Designing a nanobody against a helical face of an IS110-family transposase

The site poses a problem of mixed chemistry. Its helices present leucine, isoleucine, valine and alanine side by side with asparagine, glutamine, histidine and serine, so a binder must cover nonpolar surface without stranding polar groups away from water. The target is an IS116/IS110/IS902 family transposase from Actinomycetes, possibly a single domain of it. All structures and binding outcomes described here are computed predictions, and none comes from an assay.

Target sequence: MQLQDNHQQLRTLANHAAPGLQELPGIGPVAAAIIVCAYSQAGRIRSEAAFAALGGVAPIPASSGNTTRHRLSRAGDRQLNRAFDIIVRTRMISDPTTRTYVARRTAEGMTTRETRRCLKRYVCRSVFRHLQAAA

Starting nanobody: EVQLVESGGGLVQPGGSLRLSCTASGMSGSIFGMGWYRQAPGNQRELAATIASTGGTHYADSVKGRFTISRDKNTVYLQMNSLKPEDTAVYYCHLLLISRSLRFSSYWGQGTQVTVSS

Predicted structure:
């Protein structure tokens, strides 16, 4: 007999896989599990830059038509990028620190799109440091 | 279709040891985690131990230091040492899968009886 609803088990396993990750603003059980899966599937990620590339938040290289480098982890890339998007959107709505940052960047003339891109890179860095510290 | 095959239960004296195993097959996705839950008569099913795909483990306070969970590919093991009468329960293997579309699904074994009696 199989069961499909797994929210409590997902929360429990995600907490054990990456202790404290769900305590970061905007990171729920699904986002945490996606992050853990991407981090584990990619093998030994040794740098923040490698994790950013996996999540699709690194700047696109200005190479002569060759775009292969930024697409090396396409499946994990899409899902991890989505997780970062969800986290950023959640923080922009409910996290006071993020709302203060957005207001400042808006006053400085940054577009919403530019601000979201910066927030995604920040989230990626924050998550990576958390995963490294927990290892 | 996903199948969980459990083994290793039985009758043992207090202080004894048992090793449970559970092999998962028929999966269309990756293992996010596996674990063991237990249910004594008249009680709710409770977590005994889990192991995540990262290798991280967790134990209920009642079994810490006596039980060890481990995983080799699709098989999860529970080494149960220093068994007590209060460990008497049906032990259920749990599997949490993640599909390629990032859907999470939970599966349970049929259970194996562990009886600790003098």
């Amino acid at each position: 007999m199989q069961l499909q609803d797994n929210h409590q088990q997902l929360r429990t396993l995600a907490n054990h896989a990456a202790p404290g990750l769900q305590e970061l603003p905007g990171i729920g059980p699904v986002a945490a599990a996606i992050i853990v899966c991407a981090y584990s599937q990619a093998g030994r990620i040794r740098s923040e830059a490698a994790f950013a590339a996996l999540g699709g938040v690194a700047p696109i290289p200005a190479s002569s038509g060759n775009t292969t480098r930024h697409r090396l982890s396409r499946a994990g890339d899409r899902q991890l990028n989505r997780a970062f998007d969800i986290i950023v959107r959640t923080r922009m709505i409910s996290d006071p620190t993020t709302r203060t940052y957005v207001a400042r960047r808006t006053a400085e003339g940054m577009t919403t799109r530019e601000t979201r891109r910066c927030l995604k890179r920040y989230v990626c860095r924050s998550v990576f440091r958390h995963l490294q510290a927990a290892a | 279709e996903v199948q969980l095959v459990e083994s290793g239960g039985g009758l043992v004296q207090p202080g004894g040891s048992l090793r449970l195993s559970c092999t998962a097959s028929g999966m269309s996705g990756s293992i996010f985690g596996m674990g063991w839950y237990r249910q004594a008569p008249g009680n709710q099913r409770e977590l005994a131990a889990t192991i995540a795909s990262t290798g991280g483990t967790h134990y209920a306070d009642s079994v810490k230091g006596r039980f060890t969970i481990s995983r080799d590919k699709n098989t999860v093991y529970l080494q149960m040492n220093s068994l007590k009468p209060e460990d008497t329960a049906v032990y259920y293997c749990h599997l949490l899968l993640i599909s390629r579309s990032l859907r999470f699904s939970s599966y349970w074994g049929q259970g194996t009886q562990v009886t600790v009696s003098s």

Numbering is sequential along each chain and follows no antibody scheme. Target residues are always labelled as such, and all others belong to the nanobody, whose binding loops are CDR1, CDR2 and CDR3.

At the start, Phe32 of CDR1 lies on target Leu10, Leu13, Ala14, Ala33, Val36 and Cys37. CDR2 meets target Leu13, His16 and Ala17, while CDR3 stretches from target Asn6, Gln9 and Leu10 across to target Ile34 and Gln79. Each variant is built on the best design so far and compared with it.

1. G56F/F104Y adds a ring at Gly56 in CDR2, which grazes target His16, and a hydroxyl to Phe104 in CDR3, which rests on target Leu10 and Ala33. The variant underperforms in silico, so the starting design stays. No reliable binding pose emerges, leaving no contacts to show which substitution is responsible.

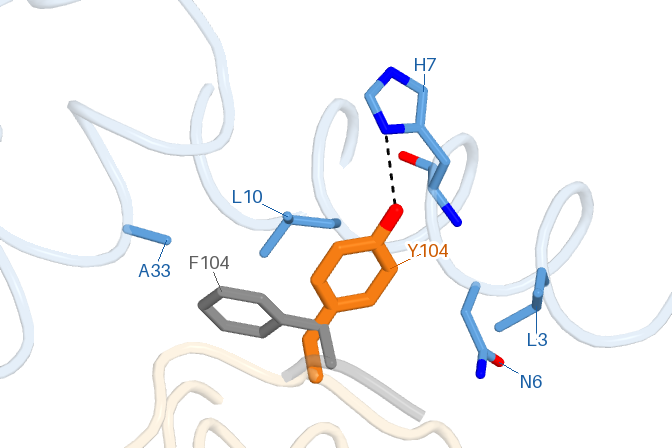
F104Y beside target Asn6, His7, Leu10 and Ala33, with the old side chain gray, the new one orange and target residues blue. Here and below, any dashes link polar atoms that lie close in one sampled model; only those that persist from model to model count as bonds in the text.

2. A52F/R100D enlarges Ala52 in CDR2, which sits against target Ala17, and reverses the charge of Arg100 in CDR3, which has no lasting target contact. The pair comes out ahead in the prediction and is kept. Phe52 covers target Leu13, His16 and Ala17, while Asp100 only brushes target Gln79. The pose shifts: Ser53 gains a hydrogen bond to target Ser40, and Thr50 loses one to target His16. Greater nonpolar burial is a plausible explanation, although the charge reversal may also contribute.

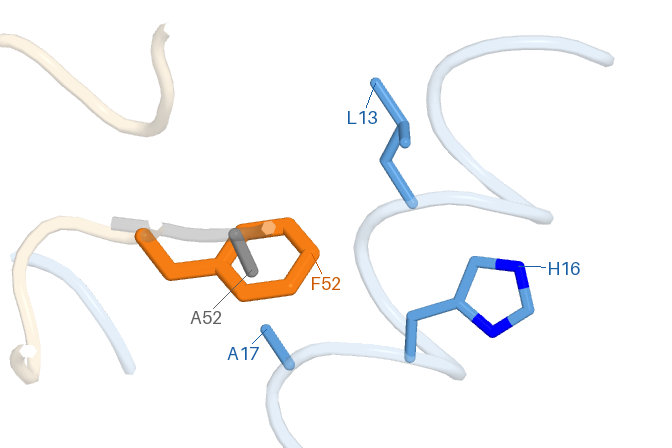
A52F with target Leu13, His16 and Ala17.

3. F32L/S106D shrinks Phe32, which spans the nonpolar patch between target Leu10 and Cys37, and puts a charge at Ser106 in CDR3, now hydrogen-bonded to target Gln9. The combination is predicted to be very harmful and is dropped. The nanobody cannot be placed with confidence. Leucine may underfill the patch, or aspartate may be costly to remove from water.

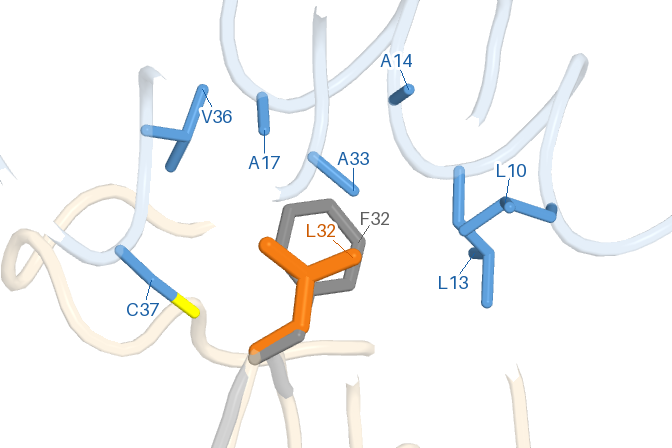
F32L, overlaid on the earlier pose, among target Leu10, Leu13, Ala33, Val36 and Cys37.

4. F52L/S53R/F104L replaces two rings, Phe52 on target Leu13, His16 and Ala17 and Phe104 on target Asn6, His7 and Leu10. It also removes the CDR2 serine bonded to target Ser40. This variant falls far behind in the prediction. With no dependable pose, lost aromatic surface and the bulk of arginine both remain possible causes.

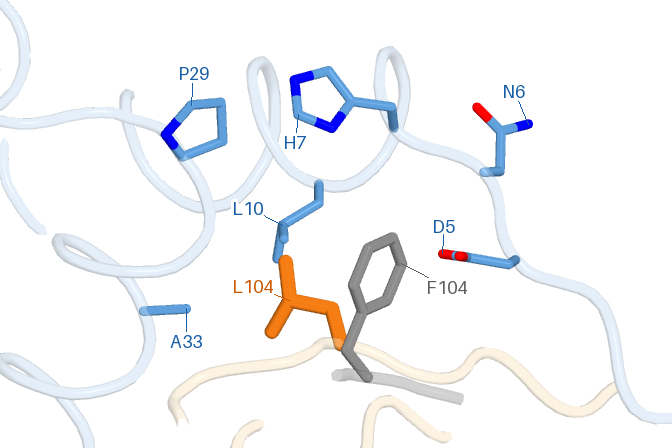
F104L, overlaid on the earlier pose, near target Asn6, His7 and Leu10.

5. T54G/H58Y alters two CDR2 residues: Thr54, which leans on target Ser40, and His58, which lies against target His16 and hydrogen-bonds to it. The pair is predicted to be harmless but brings no gain, and is not kept. Gly54 scarcely reaches target Ser40, and Tyr58 holds the contact with target His16 without the bond. Gains in CDR3, such as Leu96 meeting target Leu13, may offset losses at Phe32 and Ser53.

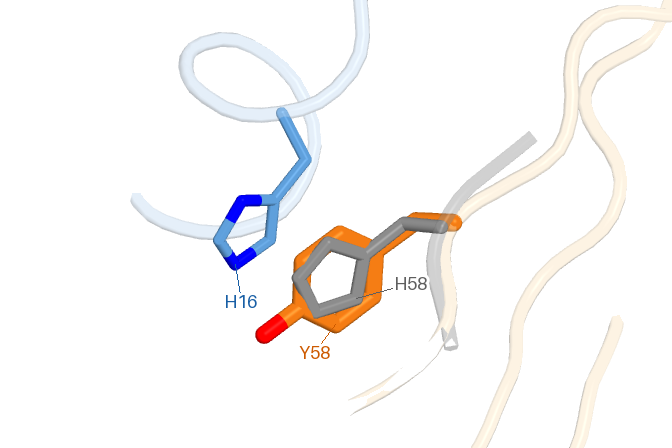
H58Y next to target His16.

6. L102I/R103L changes neighbours in CDR3. Leu102 lightly touches target Val30, Ile34, Arg82 and Ile86, whereas Arg103 has no regular partner. The prediction comes out about level, and the best design so far stands. Ile102 settles against target Ile34 and Arg82, while Leu103 stays out of steady contact. Rearranging an aliphatic side chain of the same size apparently adds little.

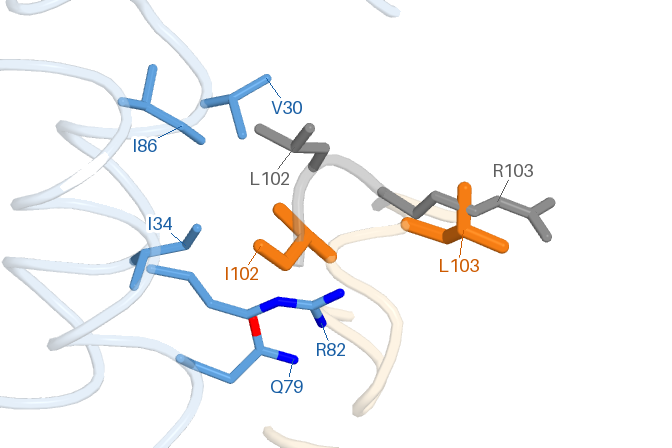
L102I/R103L with target Val30, Ile34, Arg82 and Ile86.

7. T54G/F104Y removes the threonine side chain at target Ser40 and adds a hydroxyl to the ring on target Asn6, His7 and Leu10. It outperforms the best design so far in silico, and both substitutions are carried forward. Tyr104 retains those contacts, reaches target Val30, and hydrogen-bonds to both the side chain and backbone of target His7. Gly54 only skims target Ser40. The new bonds are a likely reason, though neither substitution is tested alone.

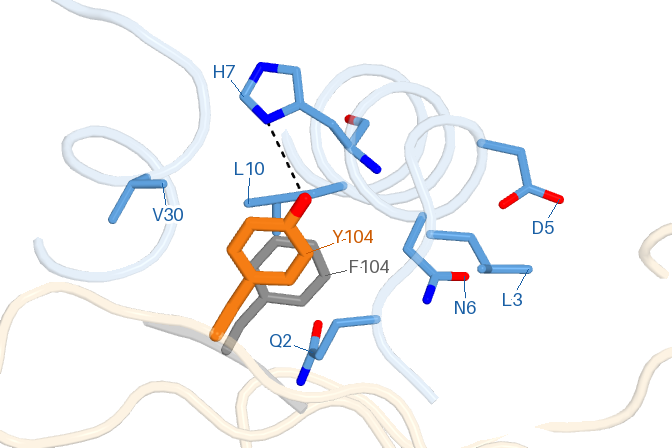
F104Y among target Asn6, His7, Leu10 and Val30.

8. G56F/H58Y places large rings at Gly56, now without a steady contact, and at His58, the hydrogen-bond partner of target His16. The variant underperforms by a wide margin in silico. Its pose is uncertain. Since Tyr58 is tolerated in variant 5, and variant 1 also carries Phe56 and lacks a clear pose, that ring may be hard to accommodate in these surroundings.

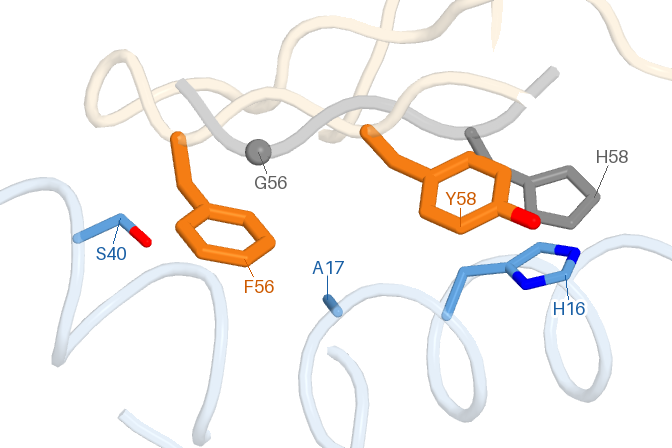
G56F/H58Y near target His16, Ala17 and Ser40.

9. G56F/H58Y/L102F repeats that pair and also enlarges Leu102, which now rests on target Ile34, Arg82 and Ile86. It comes out behind in the prediction, though less so than variant 8. Phe102 lies against target Val30, Arg82, Ala83 and Ile86, Tyr58 meets target His16 without a hydrogen bond, and Phe56 grazes target Ser40. Only L102F separates the two variants, so it helps in this background, perhaps by anchoring CDR3.

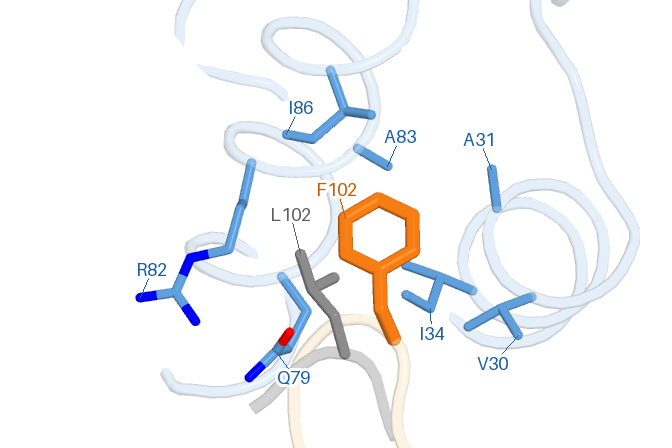
L102F with target Val30, Arg82, Ala83 and Ile86.

10. L96V/L102F shortens Leu96 in CDR3, which contacts target Leu10 and Leu13, and again replaces the leucine on target Ile34, Arg82 and Ile86. Together they are predicted to be helpful, and both are kept. Phe102 spreads over target Val30, Ala31, Ile34, Arg82, Ala83 and Ile86. Val96 only just reaches its old partners, and Ser53 picks up target Cys37. Better filling by the ring agrees with variant 9, but valine may share the credit.

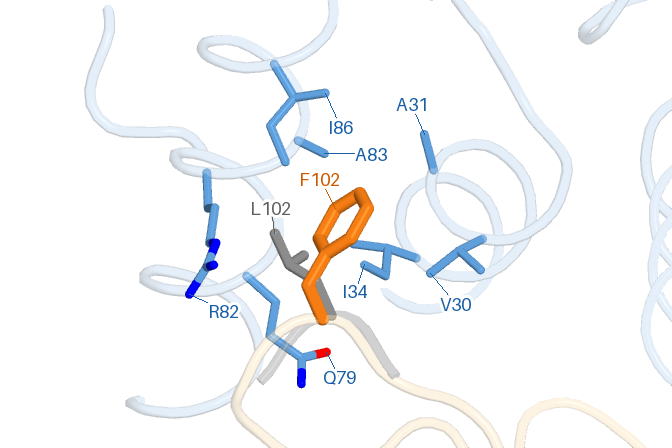
L102F among target Val30, Ala31, Ile34, Arg82, Ala83 and Ile86.

11. T50L/S53Y enlarges two small polar residues in CDR2. Thr50 touches target Leu13, and Ser53 lies against target Cys37 while bonding to target Ser40. The prediction puts this variant far behind. No convincing pose is found, so crowding and loss of the serine's hydrogen bond are only conjectures.

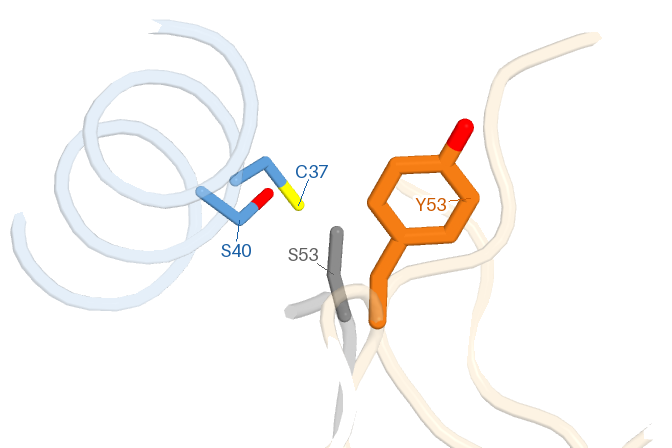
S53Y, overlaid on the earlier pose, beside target Cys37 and Ser40.

12. G33I/G56F/S99Y gives side chains to Gly33 in CDR1 and Gly56, neither in steady contact, and replaces Ser99 in CDR3, whose backbone bonds to target Gln79. The trio comes out ahead in the prediction and is adopted. Ile33 meets target Leu13, Phe56 covers target His16 and Ala17, and Tyr99 brushes target Gln79. The pose shifts, bringing Ile31 onto target Ile34, Cys37 and Gln79 and taking Phe32 off target Leu10, Leu13 and Ala14. This rearrangement may explain why Phe56 now fits: a substitution's value can depend on its companions.

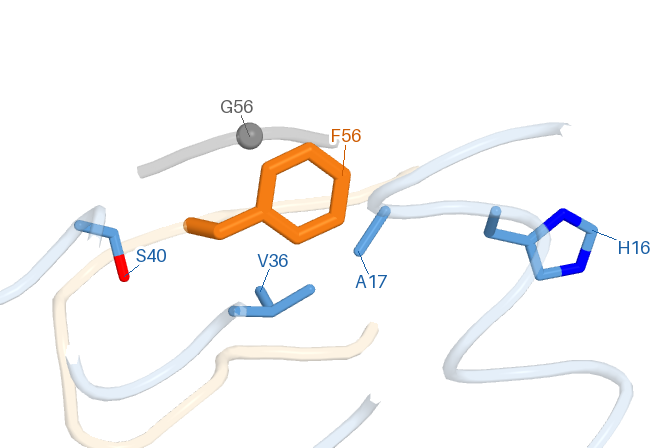
G56F with target His16, Ala17, Val36 and Ser40.

13. H94L/Y99Q replaces His94 in CDR3, which touches and hydrogen-bonds to target Gln9, and Tyr99, in marginal contact with target Gln79. The change is predicted to be harmful. Leu94 still touches target Gln9 but cannot bond to it, and Gln99 remains marginal. Ile31 loses its new contacts as Phe32 gains others. The missing hydrogen bond is a reasonable suspect, though it is not isolated.

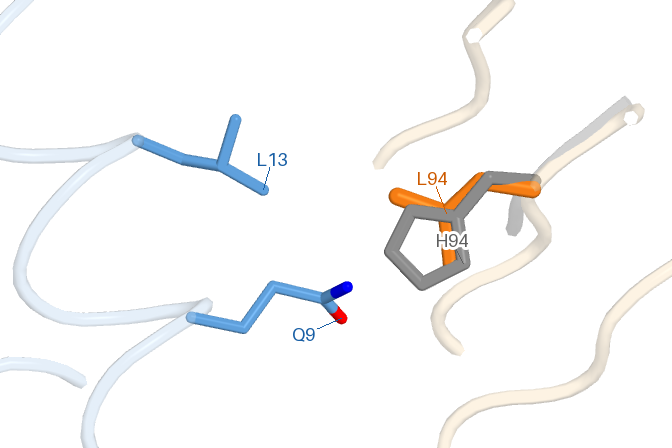
H94L beside target Gln9 and Leu13.

14. I31R/G54Q puts a charge at Ile31 in CDR1, which lies on target Ile34, Cys37 and Gln79, and a side chain on Gly54, whose backbone now bonds to target Ser40 and Gln41. In silico, the variant underperforms. Arg31 keeps the same partners, while Gln54 rests on target Cys37, Ser40 and Gln41 without those backbone bonds. Phe52 also leaves target Leu13. The cost may come from the lost bonds or from holding a charge against nonpolar surface.

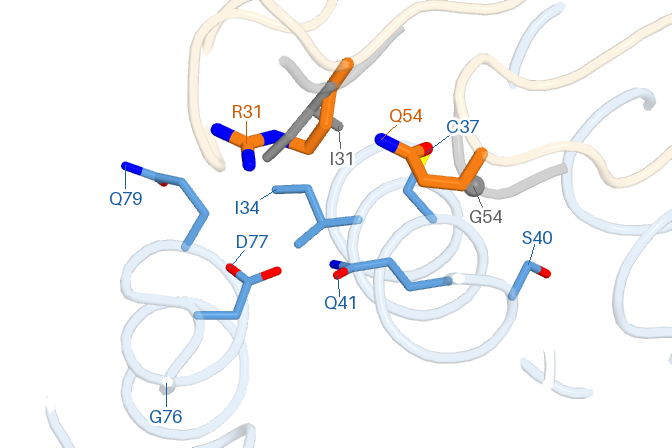
I31R/G54Q with target Ile34, Cys37, Ser40, Gln41 and Gln79.

15. F56A/H58D/F102L removes rings from Phe56 on target His16 and Ala17, His58 on target His16, and Phe102 on target Ile86. It comes out behind in the prediction. Ala56 bonds through its backbone to target Ser40, and Asp58 bonds to target His16 and the backbone of target Ala17. Leu102 merely grazes target Val30, and Phe52 loses target Leu13. The added hydrogen bonds seem not to repay the lost packing.

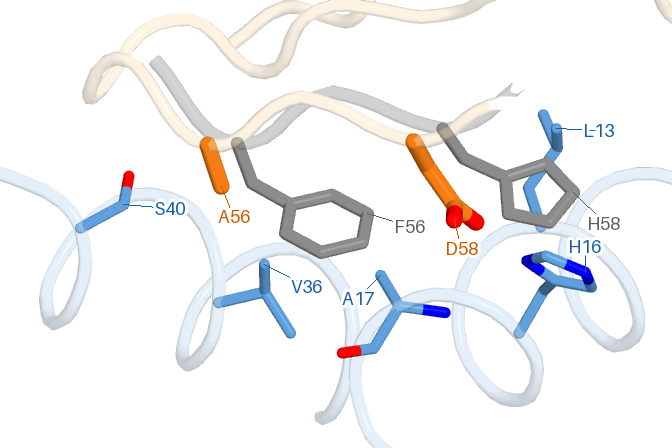
F56A/H58D near target His16, Ala17 and Ser40.

16. S53N/S101D changes two lightly engaged serines: Ser53 by target Cys37, and Ser101 of CDR3 by the patch around target Ile34, Arg82 and Ile86. The pair is predicted to be harmful. Asn53 still hardly touches target Cys37, and Asp101 only brushes target Arg82, with no salt bridge evident. Asp100 and Phe102 actually gain contacts, so the interface does not readily explain the result.

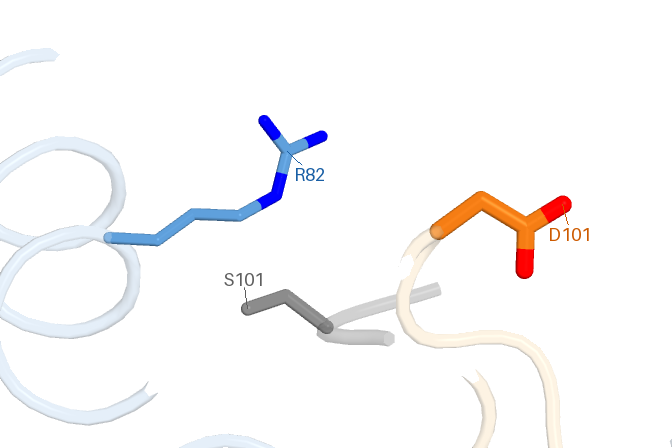
S101D beside target Arg82, with the earlier binder overlaid on the new pose.

17. S30N/F52W/D100T enlarges Phe52, now seated on target Leu13, Ala17, Ala33, Val36 and Cys37. It also alters Ser30 in CDR1, which skims target Ala75 and Gly76, and Asp100, which skims target Val30, Ile34 and Gln79. The variant underperforms in silico. Trp52 adds target Ala14, the Thr100 backbone bonds to target Arg82, and Phe102 gains contacts, but Asn30 has no steady partner and Thr50 loses target Leu13. Tryptophan may disturb its neighbours, although the contacts give no clear cause.

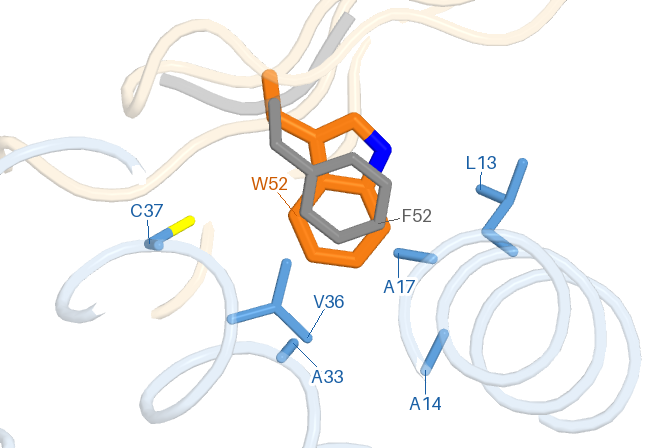
F52W among target Leu13, Ala14, Ala17, Ala33, Val36 and Cys37.

The best design overall is variant 12, which carries G33I/A52F/T54G/G56F/L96V/S99Y/R100D/L102F/F104Y. It comes out far ahead of the start in the prediction, and its interface is modelled with confidence.

Final nanobody: EVQLVESGGGLVQPGGSLRLSCTASGMSGSIFIMGWYRQAPGNQRELAATIFSGGFTHYADSVKGRFTISRDKNTVYLQMNSLKPEDTAVYYCHLVLIYDSFRYSSYWGQGTQVTVSS

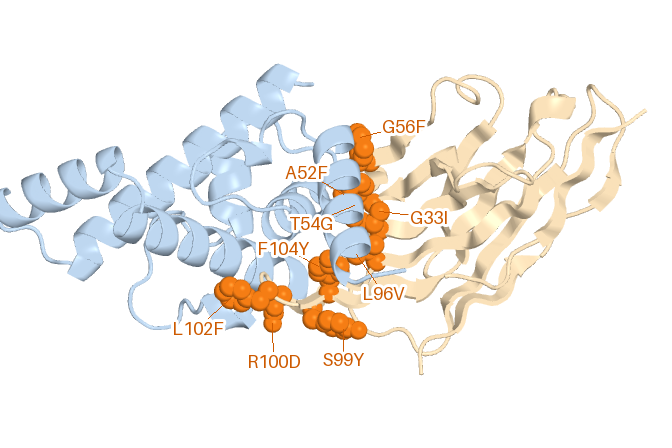
The final complex, with the target pale blue, the nanobody pale orange and side chains that differ from the start as orange spheres.

For this target, the predictions favor a nonpolar centre with hydrogen bonds around its edge. Phe52 covers the patch around target Leu13, Ala17 and Val36, supported by Ile33, Thr50 and framework Leu47 on target Leu13, and by Ile31 and Ile98 on target Ile34. Phenylalanine suits position 102, near target Ile86. At position 56 it appears in an improved design only alongside Ile33 and Tyr99, in a shifted pose.

At the edge, the predictions favor Tyr104 bonded to target His7, His94 and framework Tyr37 bonded to target Gln9, and His58 against target His16. Glycine at position 54 offers its backbone to target Ser40 and Gln41. The changes to avoid, judging from combined substitutions, are trading interface rings for smaller side chains, enlarging positions 50 and 53, removing hydrogen bonds at 54 or 94, and adding charge at 31, 101 or 106.